Changes to a minibinder against an actinomycete molybdopterin oxidoreductase

The binder covered a mostly helical surface of a molybdopterin oxidoreductase from Actinomycetes, whose sequence here may be a single domain of the protein. Two stretches of the target, far apart in sequence, formed this surface. One ran from a short loop into a helix bearing histidines, acidic residues and leucines. The other was a helix bearing arginines, a tryptophan, a lysine and a glutamate.

Target sequence: MRIGLLLRDLHHDENALAHHLMVVSERHRADHEVYHLARDLAGWSHQHVRALAEAGPAYGADLDAVAKGEISAVAKMRERASELAGRHGQGELALLRDLRKVCTDATGVLTDWEMLAQGAQALDDQDLLRLAATCRPDTLRQVRWARAMLKEASPQILLA

Starting design, a minibinder of 64 residues: MSTVDKVFIKVLEKHGGNGDPKKLSKALLKKFKKIAKNYSGEDAELLDWRANLFVRYLERDFFA

Modelled complex:
């Protein structure tokens, strides 16, 4: 059954989204909203990674429950983000690029949760349906946050 | 600078930087409620969520 393949894709993409959100937080830490809210949103994706790892064995997917390298990867990304922001003087354009990537990546994950929910419904699989129903609202908020930030930031940055 | 961050700076300037943290949090939430009236539907709900979450982190990280 190909549901295990979708769970692997979700696990990979949620993990990648979480890492990107942490990078965005550190790169734009002078914006207190971005610094704090991107970290909180990344935490939601880490929770989804753990839930996917728990669900995976029933569908032939062996998924890592731990987002390994979080602190180490975040420390390296924070160093690089701080260095880039100090060198380029174009940190505002980087914010638009970063928010665009959050939006597109989170939209992809949102779509995958919706596909999983359809498969779960067809199987009458209540555990899988509950997993999708629990995670999808968090992912939708990730998309909506990125879009709201882009609506505010785009005219300010593009017309500067 | 996000709308949330701009409001934060304006409230901080009004309170001179030495105000009681709980008074600052109340002033921030009051200001965000006023600003939210200029938003509609989903945008107003999302601003409310962003504002409340920001104030919660401010209280934890700046006043702890």

All structures were computed, and each effect came from comparing modelled interfaces, so nothing here was measured.

In the starting design, the binder's N-terminus and first helix lay against target Asp31, His32 and Glu33, and also reached Met149 and Glu152. Its third helix ran across both stretches of the target, while its second helix made no steady contact. A script chose the changes, and each mutant was made from the best design so far and compared with it.

Mutant 1. The change Arg50→Asn, in the binder's third helix, was predicted to impair binding. Arg50 had formed salt bridges with target Glu33 and Glu152 and had lain against Leu37 and Trp145, linking the two stretches of the site. The mutant could not be placed on the target with confidence, so the contacts of Asn50 were unknown. Asparagine is short and neutral, and probably could replace neither the charge nor the reach of arginine. Arg50 was kept.

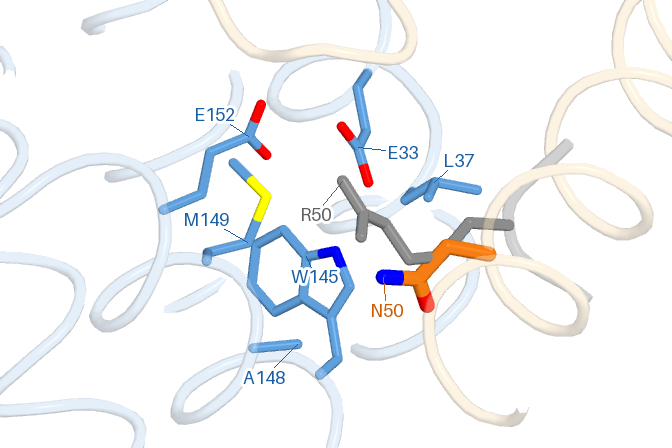
Arg50→Asn near target Glu33, Leu37, Trp145 and Glu152, with the old side chain in gray, the new one in orange and the target's residues in blue. In every panel, a dashed line is a polar contact in that particular model; the discussion ignores those that don't recur across predictions.

Mutant 2. Together, Asp43→Leu, Leu46→Ile, Leu53→Ile and Tyr57→Glu were predicted to impair binding. All lay in the third helix. Asp43 had paired with target Lys151, Leu46 had rested on Arg141 and Arg144, Leu53 on Leu37 and Asp40, and Tyr57 on His36. No reliable arrangement of the complex emerged. Losing a salt bridge, or replacing an aromatic ring with an acid near target Asp40, could have been costly, but no single change could be blamed. The set was dropped.

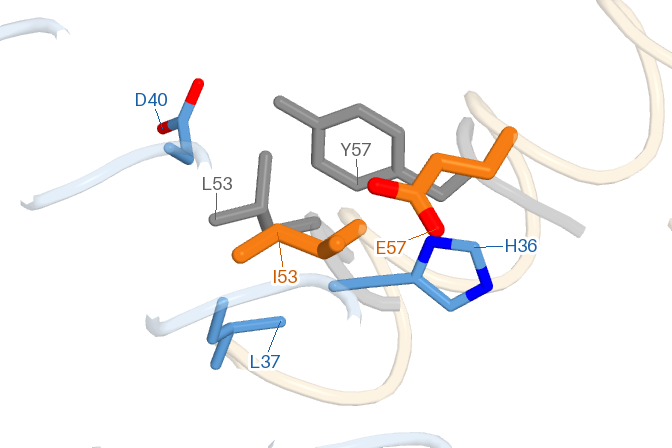
Tyr57→Glu and Leu53→Ile, laid onto the earlier design's pose beside target His36, Leu37 and Asp40.

Mutant 3. Binding was predicted to be impaired by the combination of Phe8→Tyr, Leu46→Tyr, Arg50→Ala and Asp61→Ile. Phe8, in the first helix, had lain against target His32, and Leu46 against Arg141 and Arg144, whereas Asp61 had no steady partner. The mutant's position on the target was uncertain. Alanine at position 50 could not bridge target Glu33 and Glu152, which fitted the result with asparagine, although the other changes may also have contributed. None was carried forward.

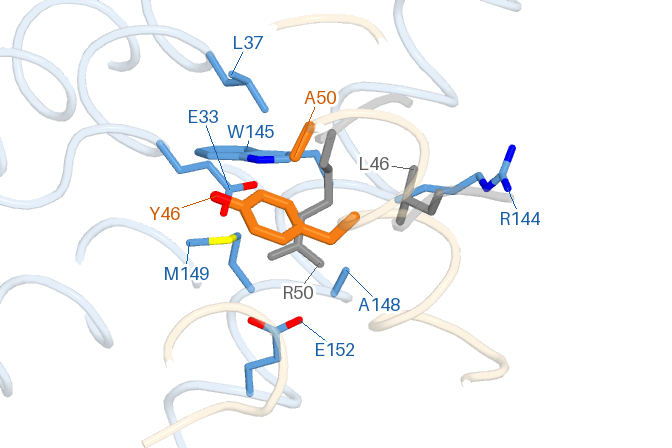
Leu46→Tyr and Arg50→Ala, superimposed on the earlier design's pose with target Glu33, Arg144, Trp145 and Glu152 among the residues drawn.

Mutant 4. This mutant combined Glu45→Arg, Trp49→Glu and Leu53→Met, and it was predicted to impair binding. Glu45 had formed salt bridges with target Arg141 and Arg144. Trp49 had spread over Leu41, Trp44, Arg141 and Trp145, and Leu53 had met Leu37 and Asp40. The model gave no trustworthy placement for the mutant. An arginine facing arginines would be expected to repel them, and glutamate is a poor substitute for a broad ring on a largely nonpolar patch, but these effects were not separated. The starting design remained the best design so far.

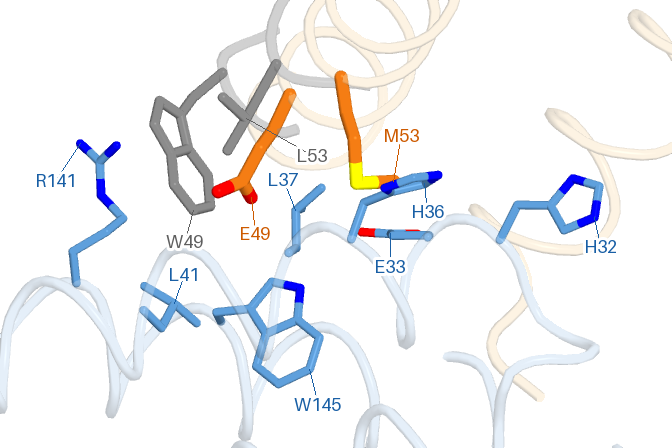
Trp49→Glu and Leu53→Met, laid onto the earlier design's pose near target Leu37, Leu41, Arg141 and Trp145.

Mutant 5. Tyr57→Trp, toward the end of the third helix, was predicted to improve binding. Tyrosine had lain against target His32's helical neighbour His36, and tryptophan kept that contact while adding a hydrogen bond to His36. Elsewhere, binder Ser2 stopped packing against target Glu33. The larger ring, which carries an NH donor, probably suited the histidine better, although the hydrogen bond did not persist in every later model. This mutant became the best design so far.

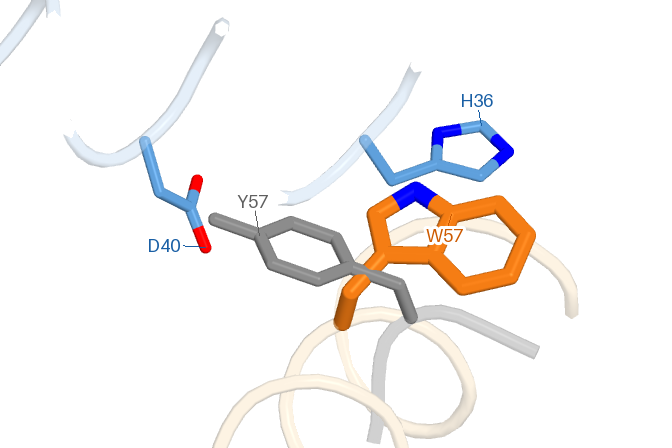
Tyr57→Trp beside target His36 and Asp40.

Mutant 6. Phe8→Asn, Glu45→Trp, Arg50→His and Phe54→Thr, made together, were predicted to impair binding severely. Phe8 had covered target His32, and Phe54 had covered His32, Glu33 and Leu37. Glu45 had paired with Arg141, while Arg50 had bridged Glu33 and Glu152 and touched Trp145. No dependable model of the complex resulted. Stripping the aromatic rings from around His32 while removing charge pairs plausibly explained the size of the loss, though each change's share was unknown. All were discarded.

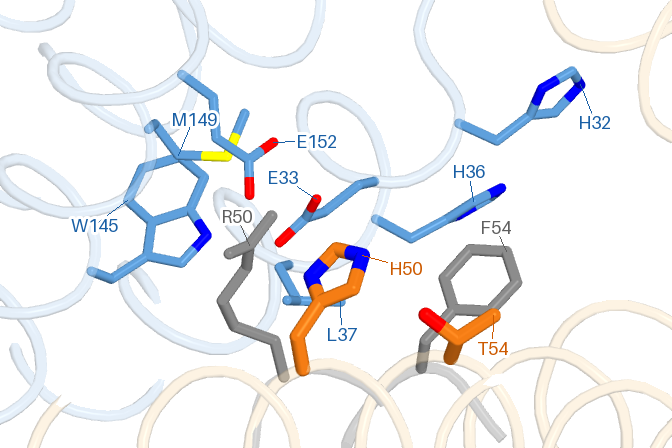
Arg50→His and Phe54→Thr, overlaid on the earlier design's pose near target His32, Glu33, Leu37, Trp145 and Glu152.

Mutant 7. With Ser2→Tyr, in the binder's N-terminal loop, predicted binding was about the same. Serine had made a backbone hydrogen bond to target Asp31 and a hydrogen bond to Glu33, and had touched Met149. Tyrosine gave up these bonds and instead lay against Leu95, Met149, Glu152, Ala153 and Gln156. The wider packing apparently only made up for the lost polar contacts. Ser2 stayed.

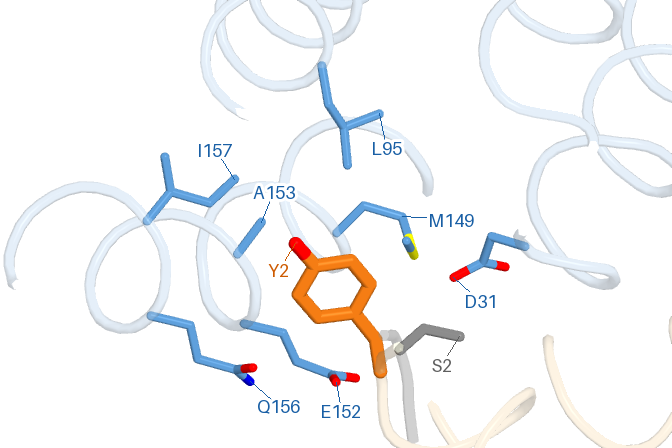
Ser2→Tyr with target Asp31, Leu95, Met149, Glu152, Ala153 and Gln156.

Mutant 8. At the N-terminus, Met1→Ser was predicted to improve binding. Both residues only grazed target Asp31 and Gln156, so their own contacts did not explain the gain. The neighbouring binder Ser2, however, added a hydrogen bond to Asp31 and regained its packing against Glu33. A smaller first residue may have let the terminus settle more closely on this acidic edge. The change was carried forward.

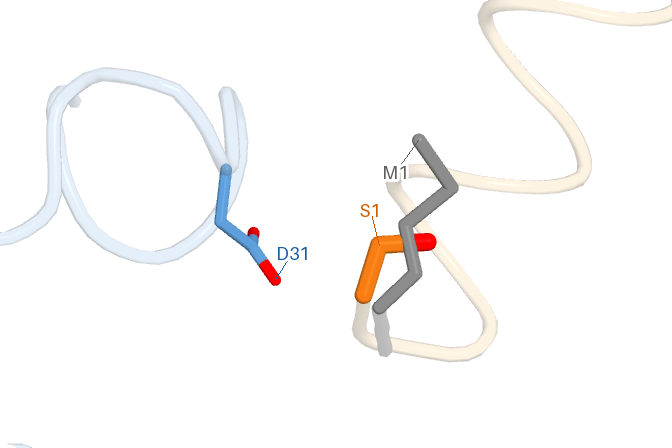
Met1→Ser next to target Asp31.

Mutant 9. Lys10→Glu, in the first helix, left predicted binding essentially unchanged. Neither residue made steady contact with the target, which was probably why even a reversal of charge mattered so little. The best design so far kept Lys10.

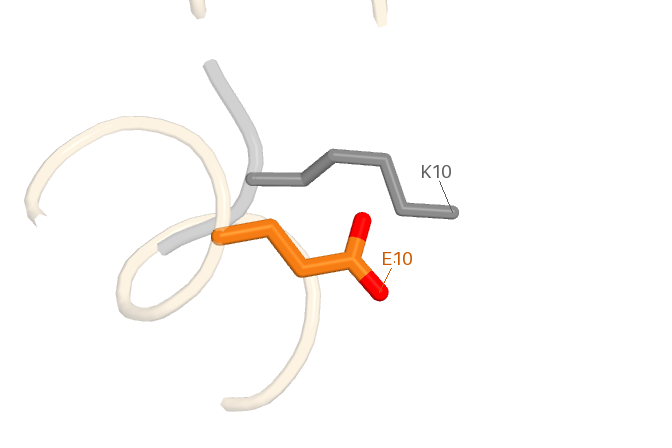
Lys10→Glu, with no target residue close enough to be drawn.

Mutant 10. The changes Ile9→Lys, Glu13→Lys, Leu46→Ile and Arg56→Asp were together predicted to improve binding. In the first helix, Ile9 had only brushed target His32, whereas Lys9 formed a hydrogen bond to the backbone of Ala30 in the target's loop. In the third helix, Ile46 kept leucine's contact with Arg144 and also reached Ala148. Positions 13 and 56 had no steady partners before or after.

A long side chain ending in a donor suits an exposed loop backbone, and a branched nonpolar one suits alanine, but neither change was tested alone. Ile46 had also appeared in mutant 2, so it was evidently not harmful in every setting. The whole set was kept.

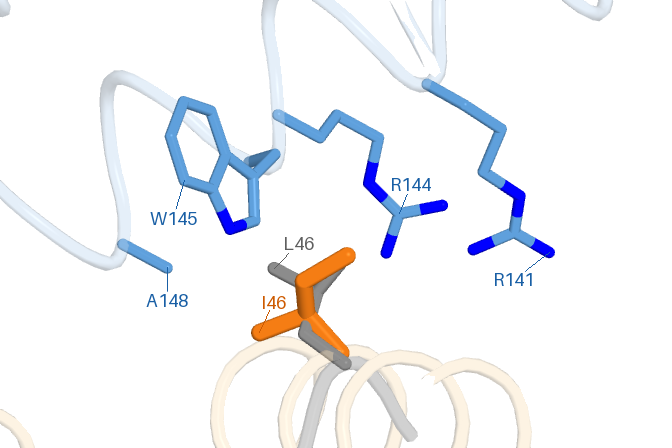
Leu46→Ile among target Arg141, Arg144, Trp145 and Ala148.

Mutant 11. Binding was predicted to improve with Asn38→Gly, Asp61→Glu and Ala64→Lys. These lay in the second helix, the third helix and the C-terminal tail, respectively, and none touched the target steadily in either form. Contacts shifted elsewhere: binder Glu42 traded its salt bridge with target Arg144 for one with Lys151, Ile46 came to lie against Lys151, and Trp49 against Arg144. Binder Asp43 lost its packing on Lys151, as did Ser2 on Met149. The third helix may have been seated a little differently, though the responsible change could not be identified. This became the best design so far.

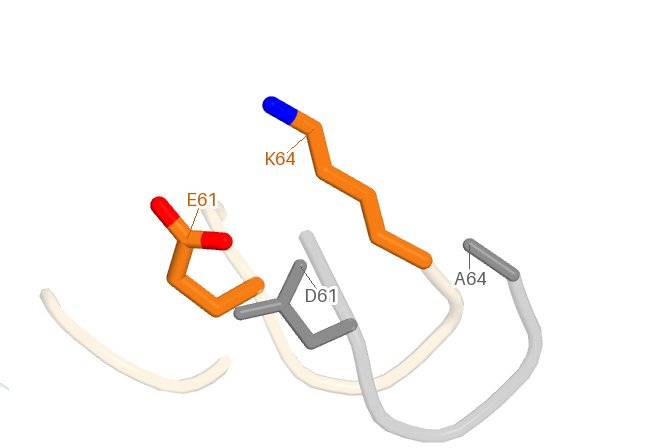
Asp61→Glu and Ala64→Lys, with no target residue near enough to be shown.

Mutant 12. Gly17→Lys, Phe32→Ala, Asp56→Arg and Glu61→Asp were predicted to make little difference to binding. None of these binder positions had a steady target contact before or after. Binder Ser2 gained packing on target Glu33 and Met149, and Glu42 switched from Lys151 back to Arg144, while Lys9 lost its contact with His32 and Ile46 its contact with Lys151. These shifts may have cancelled out. The changes at 56 and 61 restored the starting residues, hinting that neither position had been essential to the earlier gains. The set was not adopted.

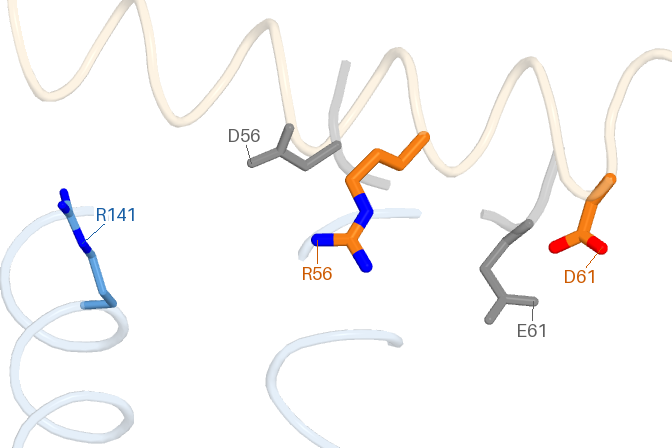
Asp56→Arg and Glu61→Asp, with target Arg141 drawn.

Mutant 13. Arg60→His, late in the third helix, was predicted to impair binding. In the best design so far, Arg60 formed a salt bridge with target Asp40, whereas His60 made no steady contact. Binder Leu53 also lost its packing against target Trp44. Histidine is shorter and mostly uncharged at neutral pH, so it probably could not hold this end of the helix to the aspartate. Arg60 was retained.

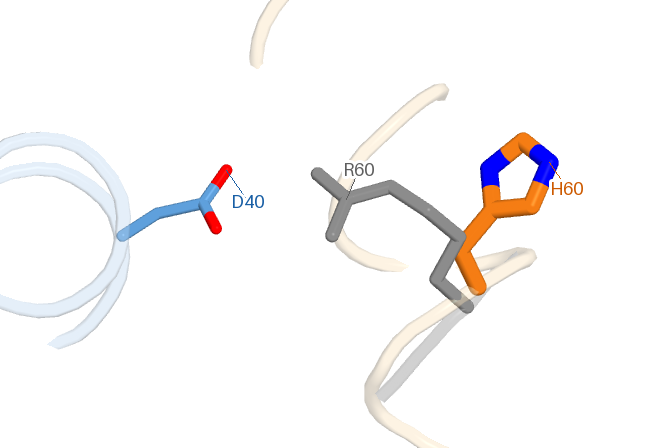
Arg60→His near target Asp40.

Mutant 14. Predicted binding held about level after Lys23→Val. The position lay in the second helix, where neither lysine nor valine had a steady target partner, so the interface had little to gain or lose directly. Lys23 was left in place.

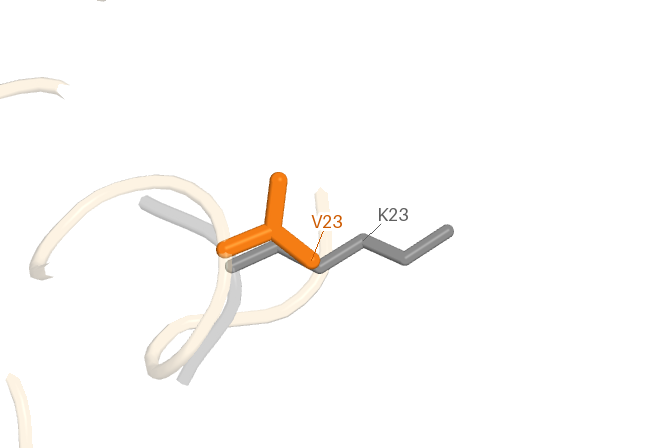
Lys23→Val, with no target residue in drawing range.

Mutant 15. Val4→Ile, near the start of the first helix, had no appreciable effect on predicted binding. Both side chains rested against target Glu33. They are similarly branched and nonpolar, and isoleucine's extra carbon found no new partner. Val4 was kept.

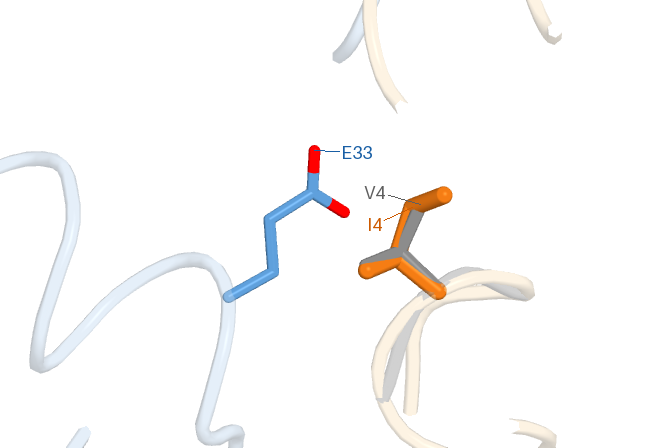
Val4→Ile against target Glu33.

Mutant 16. Phe63→Gly, in the C-terminal tail, was predicted to improve binding. Neither residue made steady contact with the target, and the contacts did not explain the result. An indirect effect through the tail's conformation was possible. The change was carried forward.

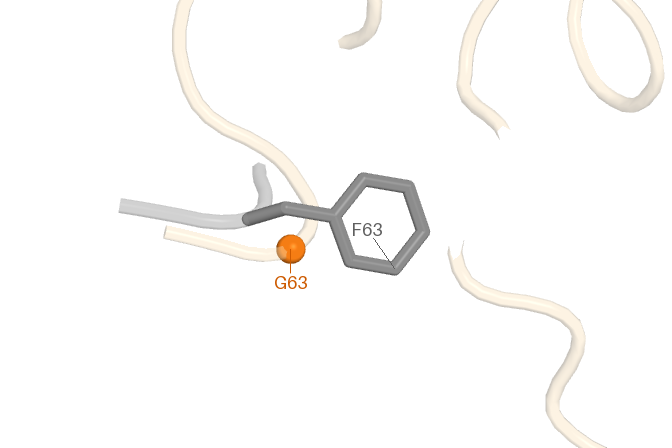
Phe63→Gly, with no target residue close enough to appear.

Mutant 16 was the best design overall, with a confidently modelled interface and far better predicted binding than the starting design. It carried Met1→Ser, Ile9→Lys, Glu13→Lys, Asn38→Gly, Leu46→Ile, Arg56→Asp, Tyr57→Trp, Asp61→Glu, Phe63→Gly and Ala64→Lys.

Final design: SSTVDKVFKKVLKKHGGNGDPKKLSKALLKKFKKIAKGYSGEDAEILDWRANLFVDWLEREFGK

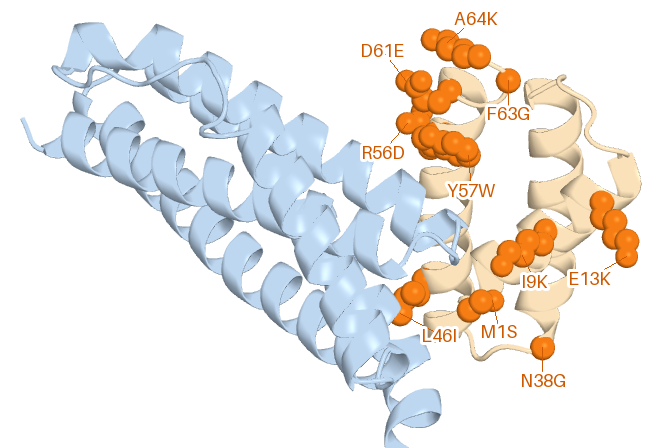
The whole final complex, with the target in pale blue, the binder in pale orange and the side chains that differ from the start as orange spheres.

For this target, the predictions favored a helix with a nonpolar core and well-placed charges. The clearest evidence, from single changes, supported arginine at binder position 50 between target Glu33 and Glu152, arginine at 60 facing Asp40, and tryptophan at 57 against His36. The final model also placed binder Trp49 on target Arg141, Arg144 and Trp145, Leu53 on Leu37, Trp44 and Trp145, and Ile46 on Ala148 and Lys151. Binder Phe8 and Phe54 covered target His32, and the acidic Glu42 and Asp43 paired with Lys151. None of these latter positions was tested alone.

At the other end of the interface, the predictions favored serine over methionine at binder position 1. Ser2, Thr3 and Asp5 supplied hydrogen bonds to target Asp31, His32, Glu33 and Glu152, and Lys9 reached the backbone of Ala30, while position 2 tolerated tyrosine and position 4 isoleucine. The predictions argued against shorter, neutral replacements for Arg50 or Arg60 and, less directly, against swapping the interface's aromatic rings for small or acidic side chains or placing a positive charge opposite target Arg141 and Arg144.